# Replacements in a nanobody modelled against a DUF1273 protein

The target is a DUF1273 domain-containing protein from Bacillota.

Target sequence: MRKDITEYKMATITGRQLKIEQTELPENIRRVAFTGHRDLKKYPDFSALKLYEAAEKCILRGAKEFYCGMARGFDLLAGECVLSLKKLYPDIKLVAYIPFETQYETMTDEEIARYMHLKDCADPLLSETFFDSYVRWCMTYRDDRLVEKADVLIAFLREEKGGTAYTVKKFLRKKGDAVLYV

Starting nanobody, numbered sequentially: QVQLVESGGGLVQAGGSLKVSCAASGRTFVTYALAWFRQAPGKEREFVSGIDFDGRTHYADSVKGRFTISRDNTKNTVSLQMDSLKPEDTAVYYCAAALLLGGRYDDPSAYDYWGQGTQVTVSS

Predicted starting complex, target first:
């Protein structure tokens, strides 16, 4: 158990091979959260298939609620992955955890269109916008709420620092070792 | 894994119509984004039309208003109805599929699976 956790951490930190299949998933998964980098162009090893398979694996173990931070890059793809899987599994829900009302304002027109579509499709009862406007800690606050909700974290992690690393480290400390690295 | 097989290509007179189809086999079709690309001799492969899992469509400017993409999730097919054909539409037409496009509907590198192509020839 701890040996598997150490292997995944070391491989992720060094940027070497990821051992996603070594994580022992809980038998009763209800809530999944996503965390990942904002600029996917920097990471040519990103795999849509791995993301899709990780999310579907969680669904097959009972996951119903999928929490998305709605940032550009990985989060938008993760949200779209959930909408696609909903075609096979109609009962799953996309949940948008938005740090502040105008999170989209620095996005491109194409990213805004994707963001607004995801927001429109997200579950209105479970979704939250935490602040009316930007405050210094809004992203960390949102990330902390993702960690609190999740039974499993699906992570696209390639950097030792930043919001993705923060969220993964906090999940490992507070919730346990059920992280699926994609 | 998805295998894609195009059909329906052929020779047609300018101003005519033709329908090309692509049959998909393998994993669940309903979750894929699908597209048509084409390649004329001596030119690069170019985007023609795409349709995502939610049924949203995209068209290259050169074909907008003349071509119609559709998908049939019951038959696992994507089709391209091509009307008002011109000699410059002559090309090999390729079917492509992807799980997640991330807004890159017209980028060939966003597509994971490709068919072998079907020839469309438009005579003057």
């Amino acid at each position: 158990m701890r040996k598997d956790i150490t292997e995944y951490k070391m491989a992720t930190i060094t940027g070497r091979q990821l051992k996603i299949e070594q994580t022992e998933l809980p038998e009763n998964i209800r809530r999944v959260a996503f965390t990942g980098h904002r600029d996917l162009k920097k990471y040519p090893d990103f795999s849509a298939l791995k993301l899709y398979e990780a999310a579907e694996k969680c669904i097959l173990r009972g996951a119903k609620e999928f929490y998305c931070g709605m940032a550009r890059g990985f989060d938008l793809l993760a949200g779209e992955c959930v909408l696609s899987l909903k075609k096979l599994y109609p009962d799953i829900k996309l949940v948008a955890y938005i740090p502040f009302e105008t999170q989209y304002e620095t996005m491109t027109d194409e990213e805004i269109a994707r963001y607004m579509h995801l927001k429109d499709c997200a579950d209105p009862l479970l979704s939250e916008t935490f602040f009316d406007s930007y405050v210094r800690w809004c992203m960390t606050y949102r990330d902390d709420r993702l960690v609190e909700k999740a039974d499993v974290l699906i992570a696209f992690l390639r950097e030792e620092k930043g919001g993705t690393a923060y969220t993964v480290k906090k999940f490992l400390r507070k919730k346990g070792d059920a992280v699926l690295y994609v | 894994q998805v295998q894609l097989v195009e059909s329906g290509g052929g020779l047609v007179q300018a101003g005519g119509s033709l329908k090309v189809s692509c049959a998909a086999s393998g994993r669940t079709f309903v979750t894929y984004a699908l597209a048509w690309f084409r390649q004329a001799p001596g030119k690069e492969r170019e985007f023609v039309s795409g349709i995502d899992f939610d049924g949203r469509t995209h068209y290259a400017d050169s074909v907008k208003g003349r071509f119609t993409i559709s998908r049939d999730n019951t038959k696992n097919t994507v089709s391209l109805q091509m009307d008002s054909l011109k000699p410059e539409d002559t090309a090999v037409y390729y079917c492509a599929a992807a799980l997640l496009l991330g807004g890159r509907y017209d980028d060939p590198s966003a597509y994971d699976y490709w068919g072998q192509g079907t020839q469309v020839t438009v005579s003057s």

Every structure and binding outcome described here is a computational prediction, with none measured.

Round 1. The F53I/L99Y variant is predicted to bind less strongly, and the starting design remains the parent sequence. In the binder's CDR2, Phe53 rests on target Leu83 and Ser84, whereas Ile53 trades Leu83 for Lys87. In CDR3, Tyr99 keeps the contacts of Leu99 with target Leu49 and Tyr52. Losing the broad ring at 53 may matter, and a new salt bridge from binder Asp54 to target Lys87 does not rescue the pair.

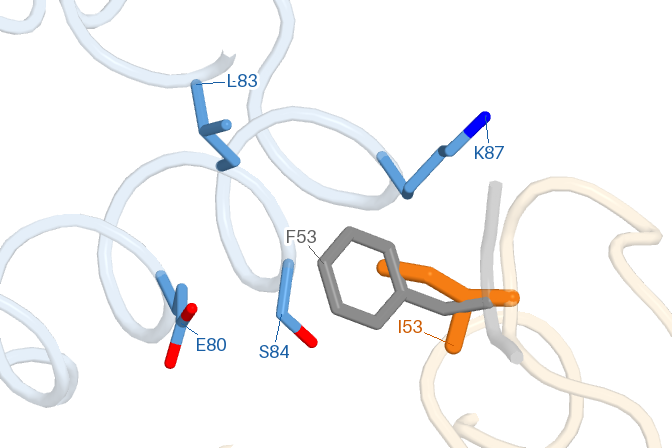
F53I beside target Leu83, Ser84 and Lys87, with the old side chain gray, the new one orange and target residues blue. Dashes in these pictures mark polar contacts in a single prediction; only those that persist from model to model count as bonds in the text.

Round 2. For T31V with D54Y, the prediction is no real difference in affinity, so the parent sequence stays. In CDR1, Val31 lacks the hydroxyl that bonds Thr31 to target Tyr52, but adds packing on Ser84. Tyr54 gives up a hydrogen bond to target His117 and lies against that residue and Leu83. Added packing plausibly offsets the lost bonds.

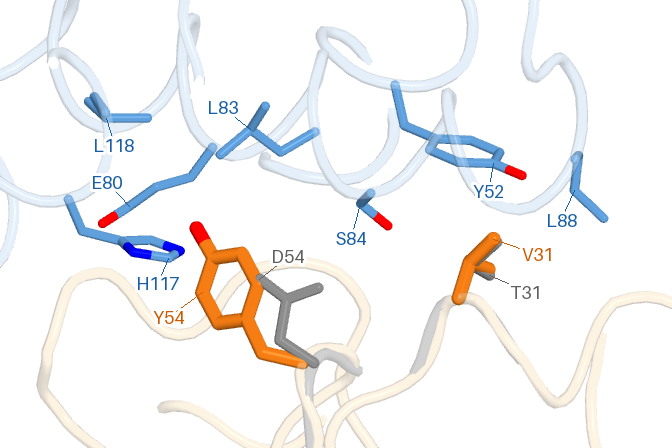
T31V and D54Y near target Tyr52, Leu83, Ser84 and His117.

Round 3. Where D54E and Y105R are made, predicted affinity climbs, and the variant becomes the parent sequence. Glu54, one methylene longer than aspartate, keeps the hydrogen bond to target His117 and also packs against it. Binder position 105, in CDR3, has no steady contact before or after. The extra reach at 54 is the visible explanation, although its effect is not isolated.

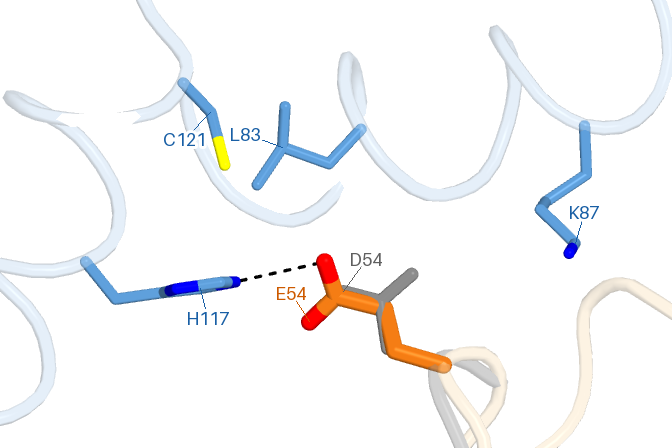
D54E with target Leu83, Lys87 and His117.

Round 4. According to the structural model, T31I with G55D increases binding, and both are carried forward. Ile31 loses hydrogen bonds to target Tyr52 and Ser84 but sits against both and Leu88, a surface suited to a nonpolar side chain. Asp55, in CDR2, makes no steady contact. Binder Leu99 gains a backbone hydrogen bond to target Tyr52, and binder Leu100 reaches Tyr52 and Leu77, so a better-seated CDR3 may contribute.

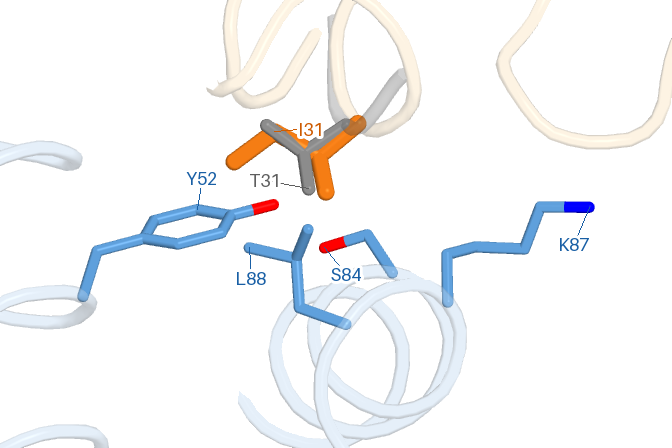
T31I among target Tyr52, Ser84 and Leu88.

Round 5. The F53L/L99R/G102L variant is expected to bind far less strongly and is dropped. The model cannot place it reliably, leaving its contacts unknown. Possible causes are the lost ring at 53, a charge beside target Leu49 and Tyr52, and bulk at Gly102, whose backbone bonds to target Arg114 in the parent sequence.

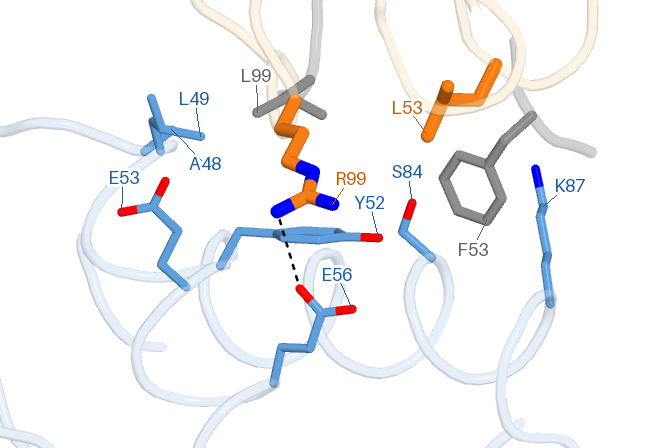
L99R and F53L with target Leu49, Tyr52, Ser84 and Lys87.

Round 6. For E54D with G103H, the prediction is a large loss in affinity, and neither is kept. Asp54 retains the hydrogen bond to target His117 but not the packing. In CDR3, His103 touches target Glu110 in place of the backbone hydrogen bond made by Gly103. Either the shorter acid or a less flexible loop could be responsible.

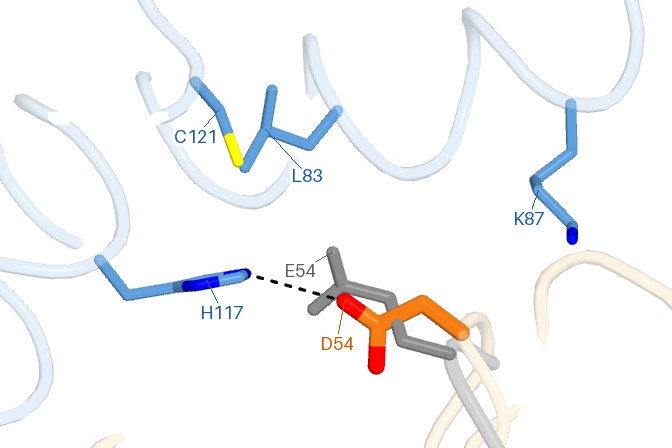
E54D with target Leu83, Lys87 and His117.

Round 7. Where T28P, F53W and E54D are made, predicted affinity falls sharply, and the parent sequence stands. Pro28, in CDR1, settles on target Leu88, which Thr28 only grazes. Trp53 reaches target Glu80 but leaves Lys87, and Asp54 again stops packing on His117. The two CDR2 replacements are the likelier causes, since each gives up a contact.

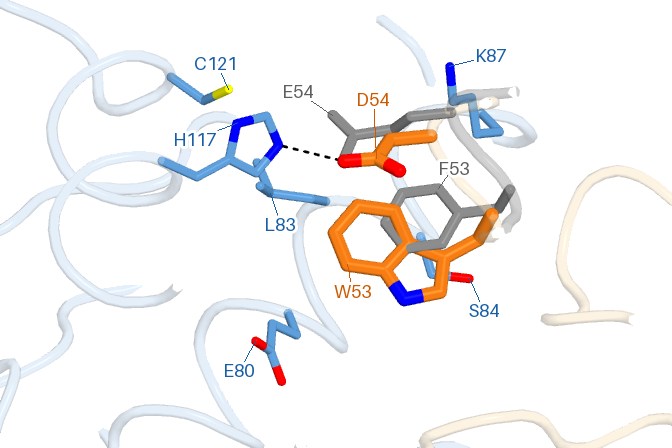
F53W and E54D near target Glu80, Leu83, Ser84, Lys87 and His117.

Round 8. According to the model, R27Y with L100E greatly decreases binding, and the pair is discarded. No reliable complex emerges. Tyrosine cannot reproduce the salt bridge from Arg27, in CDR1, to target Glu56. Leu100 nests among target Ala48, Tyr52, Leu77 and Glu80, where glutamate would probably bury a charge next to another acid.

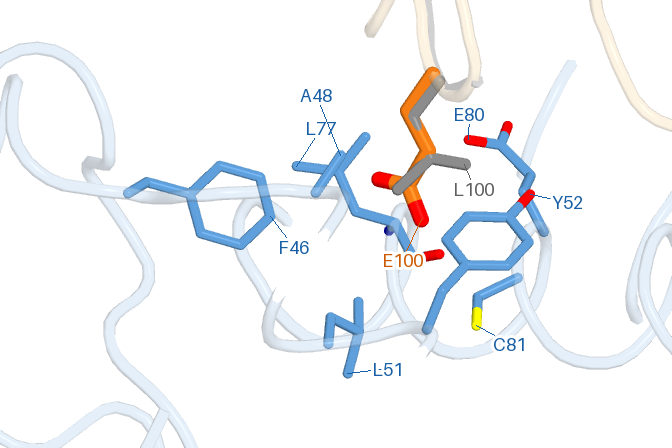
L100E laid onto the earlier design's pose, among target Ala48, Tyr52, Leu77 and Glu80.

Round 9. The V30Y/L99F variant is predicted to bind far less strongly and is not retained. Its position on the target is also uncertain. Val30, in CDR1, fits against target Lys87 and Leu88, where tyrosine may be too large. A ring at binder position 99 still allows a defined complex in round 1, which casts more suspicion on V30Y without clearing L99F.

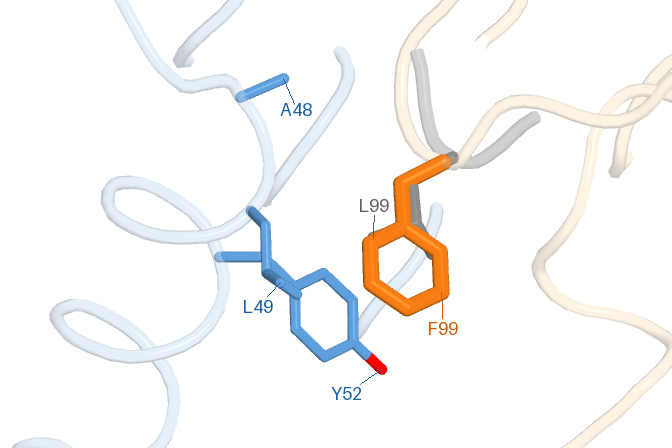
L99F beside target Ala48, Leu49 and Tyr52.

Round 10. For I31T, R56S and R104S together, the prediction is a gain in affinity, giving a new parent sequence. Thr31 restores the hydrogen bond to target Tyr52 and keeps the packing partners of Ile31. Ser56, in CDR2, drops the arginine's contact with target His117, while position 104, in CDR3, has no steady contact either way. Binder Leu100 trades target Glu80 for Leu51, binder Asp112 meets target Leu49, and binder Leu99 loses its backbone bond. Since round 4 improves with the opposite replacement at 31, the gain may depend on the accompanying serines.

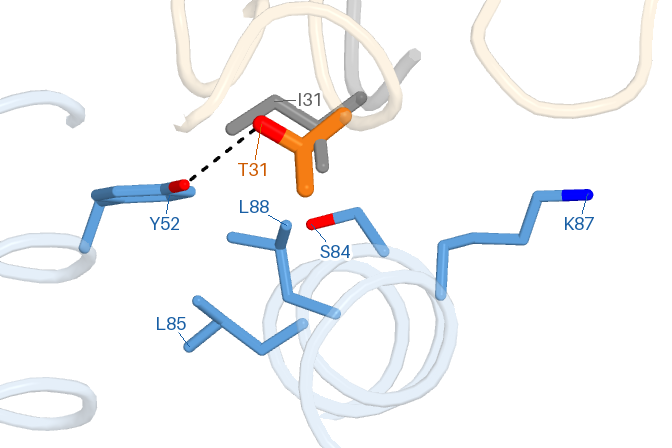
I31T among target Tyr52, Ser84 and Leu88.

Round 11. Where L101I and G102A are made, predicted affinity drops steeply, so both are rejected. Binder residue 101 only brushes target Leu77 in either form, and Ala102 gains contact with target Phe46. However, binder Val30, Thr31 and Leu100 lose packing on target Leu88, Ser84 and Tyr52, respectively. Stiffening this stretch of CDR3 may shift the whole binder.

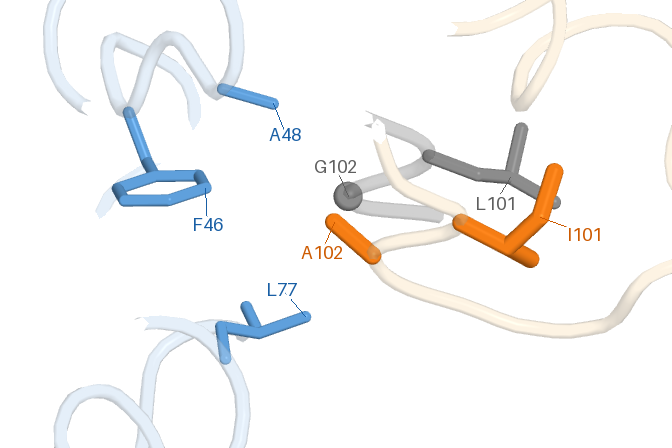
G102A and L101I near target Phe46, Ala48 and Leu77.

Round 12. According to the model, T31Y with L100V greatly decreases binding, leaving the parent sequence unchanged. Tyr31 abandons target Tyr52 and Ser84 to lie on Lys87 and Leu88, and binder Thr28 and Val30 lose their contacts there, suggesting that the ring displaces CDR1. The shorter Val100 picks up target Glu80 but no longer reaches Leu51 or Leu77.

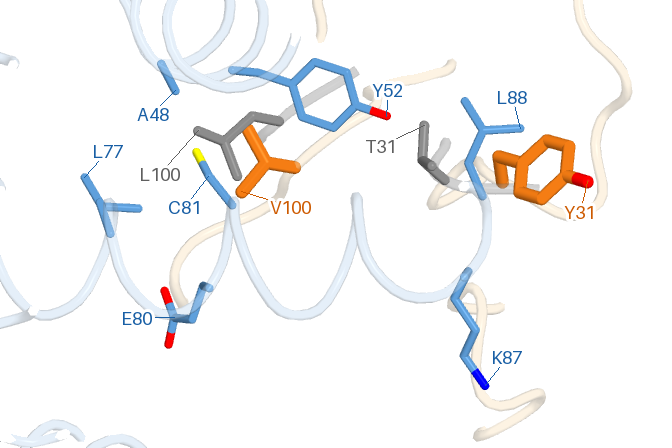
L100V and T31Y with target Ala48, Tyr52, Leu77, Lys87 and Leu88.

Round 13. The E54D/S56R/S104L variant is expected to bind far less strongly and is set aside. Asp54 loses packing on target His117, Arg56 gains it, and Leu104 makes no steady contact. Binder Thr31, Leu100 and Asp112 each lose a partner. Touching His117 from position 56 does not appear to compensate.

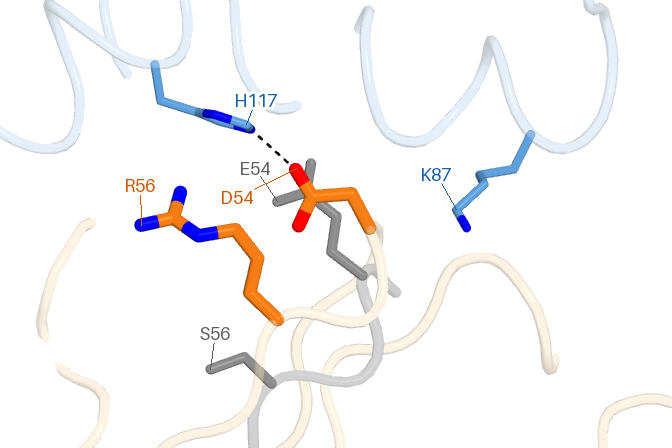
E54D and S56R beside target Lys87 and His117.

Round 14. For V30T with F53W, the prediction is a large loss in affinity, and the parent sequence is kept. Thr30, similar in size to valine but more polar, makes only marginal contact with target Lys87 and Leu88. Trp53 gains target Glu80 and a backbone bond to Lys87 but leaves Leu83. As in round 7, the larger ring seems unable to cover everything Phe53 does.

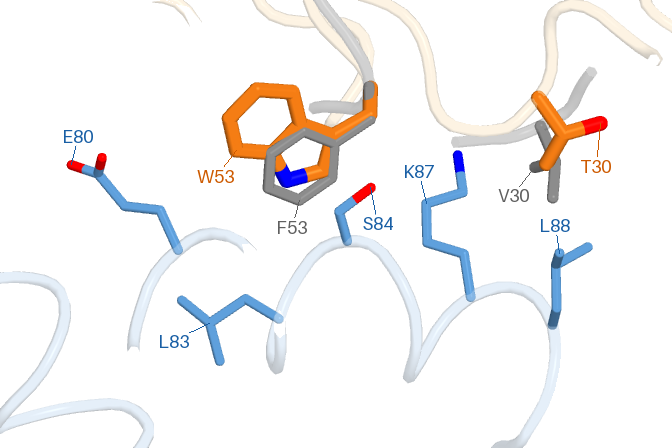
F53W and V30T near target Glu80, Leu83, Ser84, Lys87 and Leu88.

Round 15. Where Y32S, H58Y and R105Y are made, predicted affinity declines, and none is carried forward. These positions, one in each CDR, have no steady target contact before or after, so direct contacts do not explain the result. An effect on loop shape is possible, as binder Val30 leaves target Lys87 and binder Thr31 stops packing on target Tyr52.

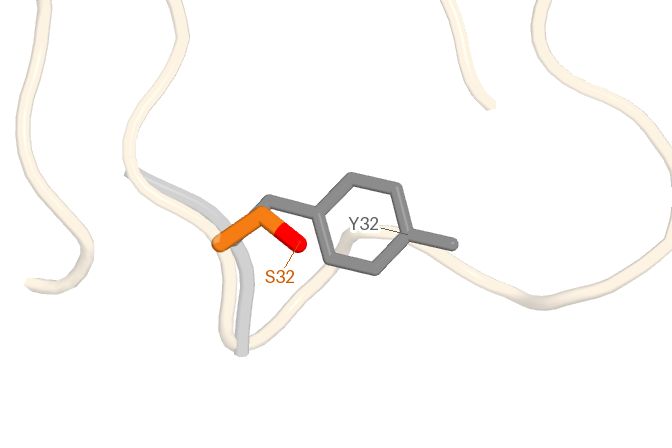
Y32S, with no target residue close enough to be drawn.

Round 16. According to the model, E54D with R105Y greatly decreases binding, and the pair is dropped. Asp54 scarcely reaches target His117, Tyr105 makes no steady contact, and binder Thr31, Phe53 and Leu100 each lose a packing partner. This reversal of round 3 supports the value of Glu54 and Arg105 as a pair without separating their contributions.

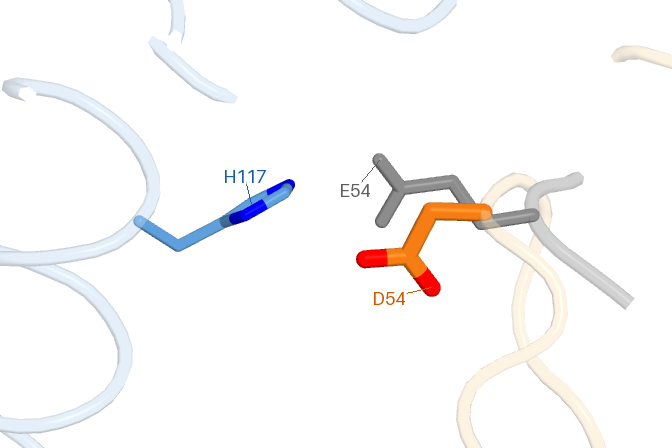
E54D beside target His117.

The best design is that of round 10, which carries D54E, G55D, R56S, R104S and Y105R, with Thr31 restored. It has a confidently modelled interface and is predicted to bind far better than the starting nanobody.

Final sequence: QVQLVESGGGLVQAGGSLKVSCAASGRTFVTYALAWFRQAPGKEREFVSGIDFEDSTHYADSVKGRFTISRDNTKNTVSLQMDSLKPEDTAVYYCAAALLLGGSRDDPSAYDYWGQGTQVTVSS

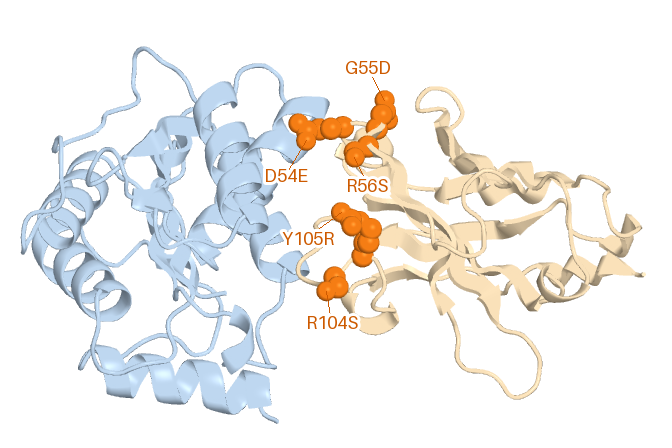
The final complex, with the target pale blue, the binder pale orange and side chains that differ from the start shown as orange spheres.

Because every round combines replacements, preferences at single positions are inferences. On this largely helical site, the predictions favor leucines at binder positions 99 and 100, the first against target Leu49 and Tyr52 and the second among Ala48, Leu51, Tyr52, Leu77 and Cys81. In CDR1, they favor a positive charge at 27 for target Glu56 and a small nonpolar residue at 30 for Lys87 and Leu88. Position 31 suits a compact, branched side chain such as threonine or isoleucine, set among target Tyr52, Ser84 and Leu88.

In CDR2, the predictions favor phenylalanine at 53, spanning target Leu83, Ser84 and Lys87, and glutamate at 54, long enough both to bond to His117 and to pack on it. Every return to aspartate there accompanies a large predicted loss. The modelled results also argue against tyrosine at binder positions 30 and 31, tryptophan or an aliphatic residue at 53, charge at 99 or 100, a shorter side chain at 100, and replacement of Gly102 or Gly103.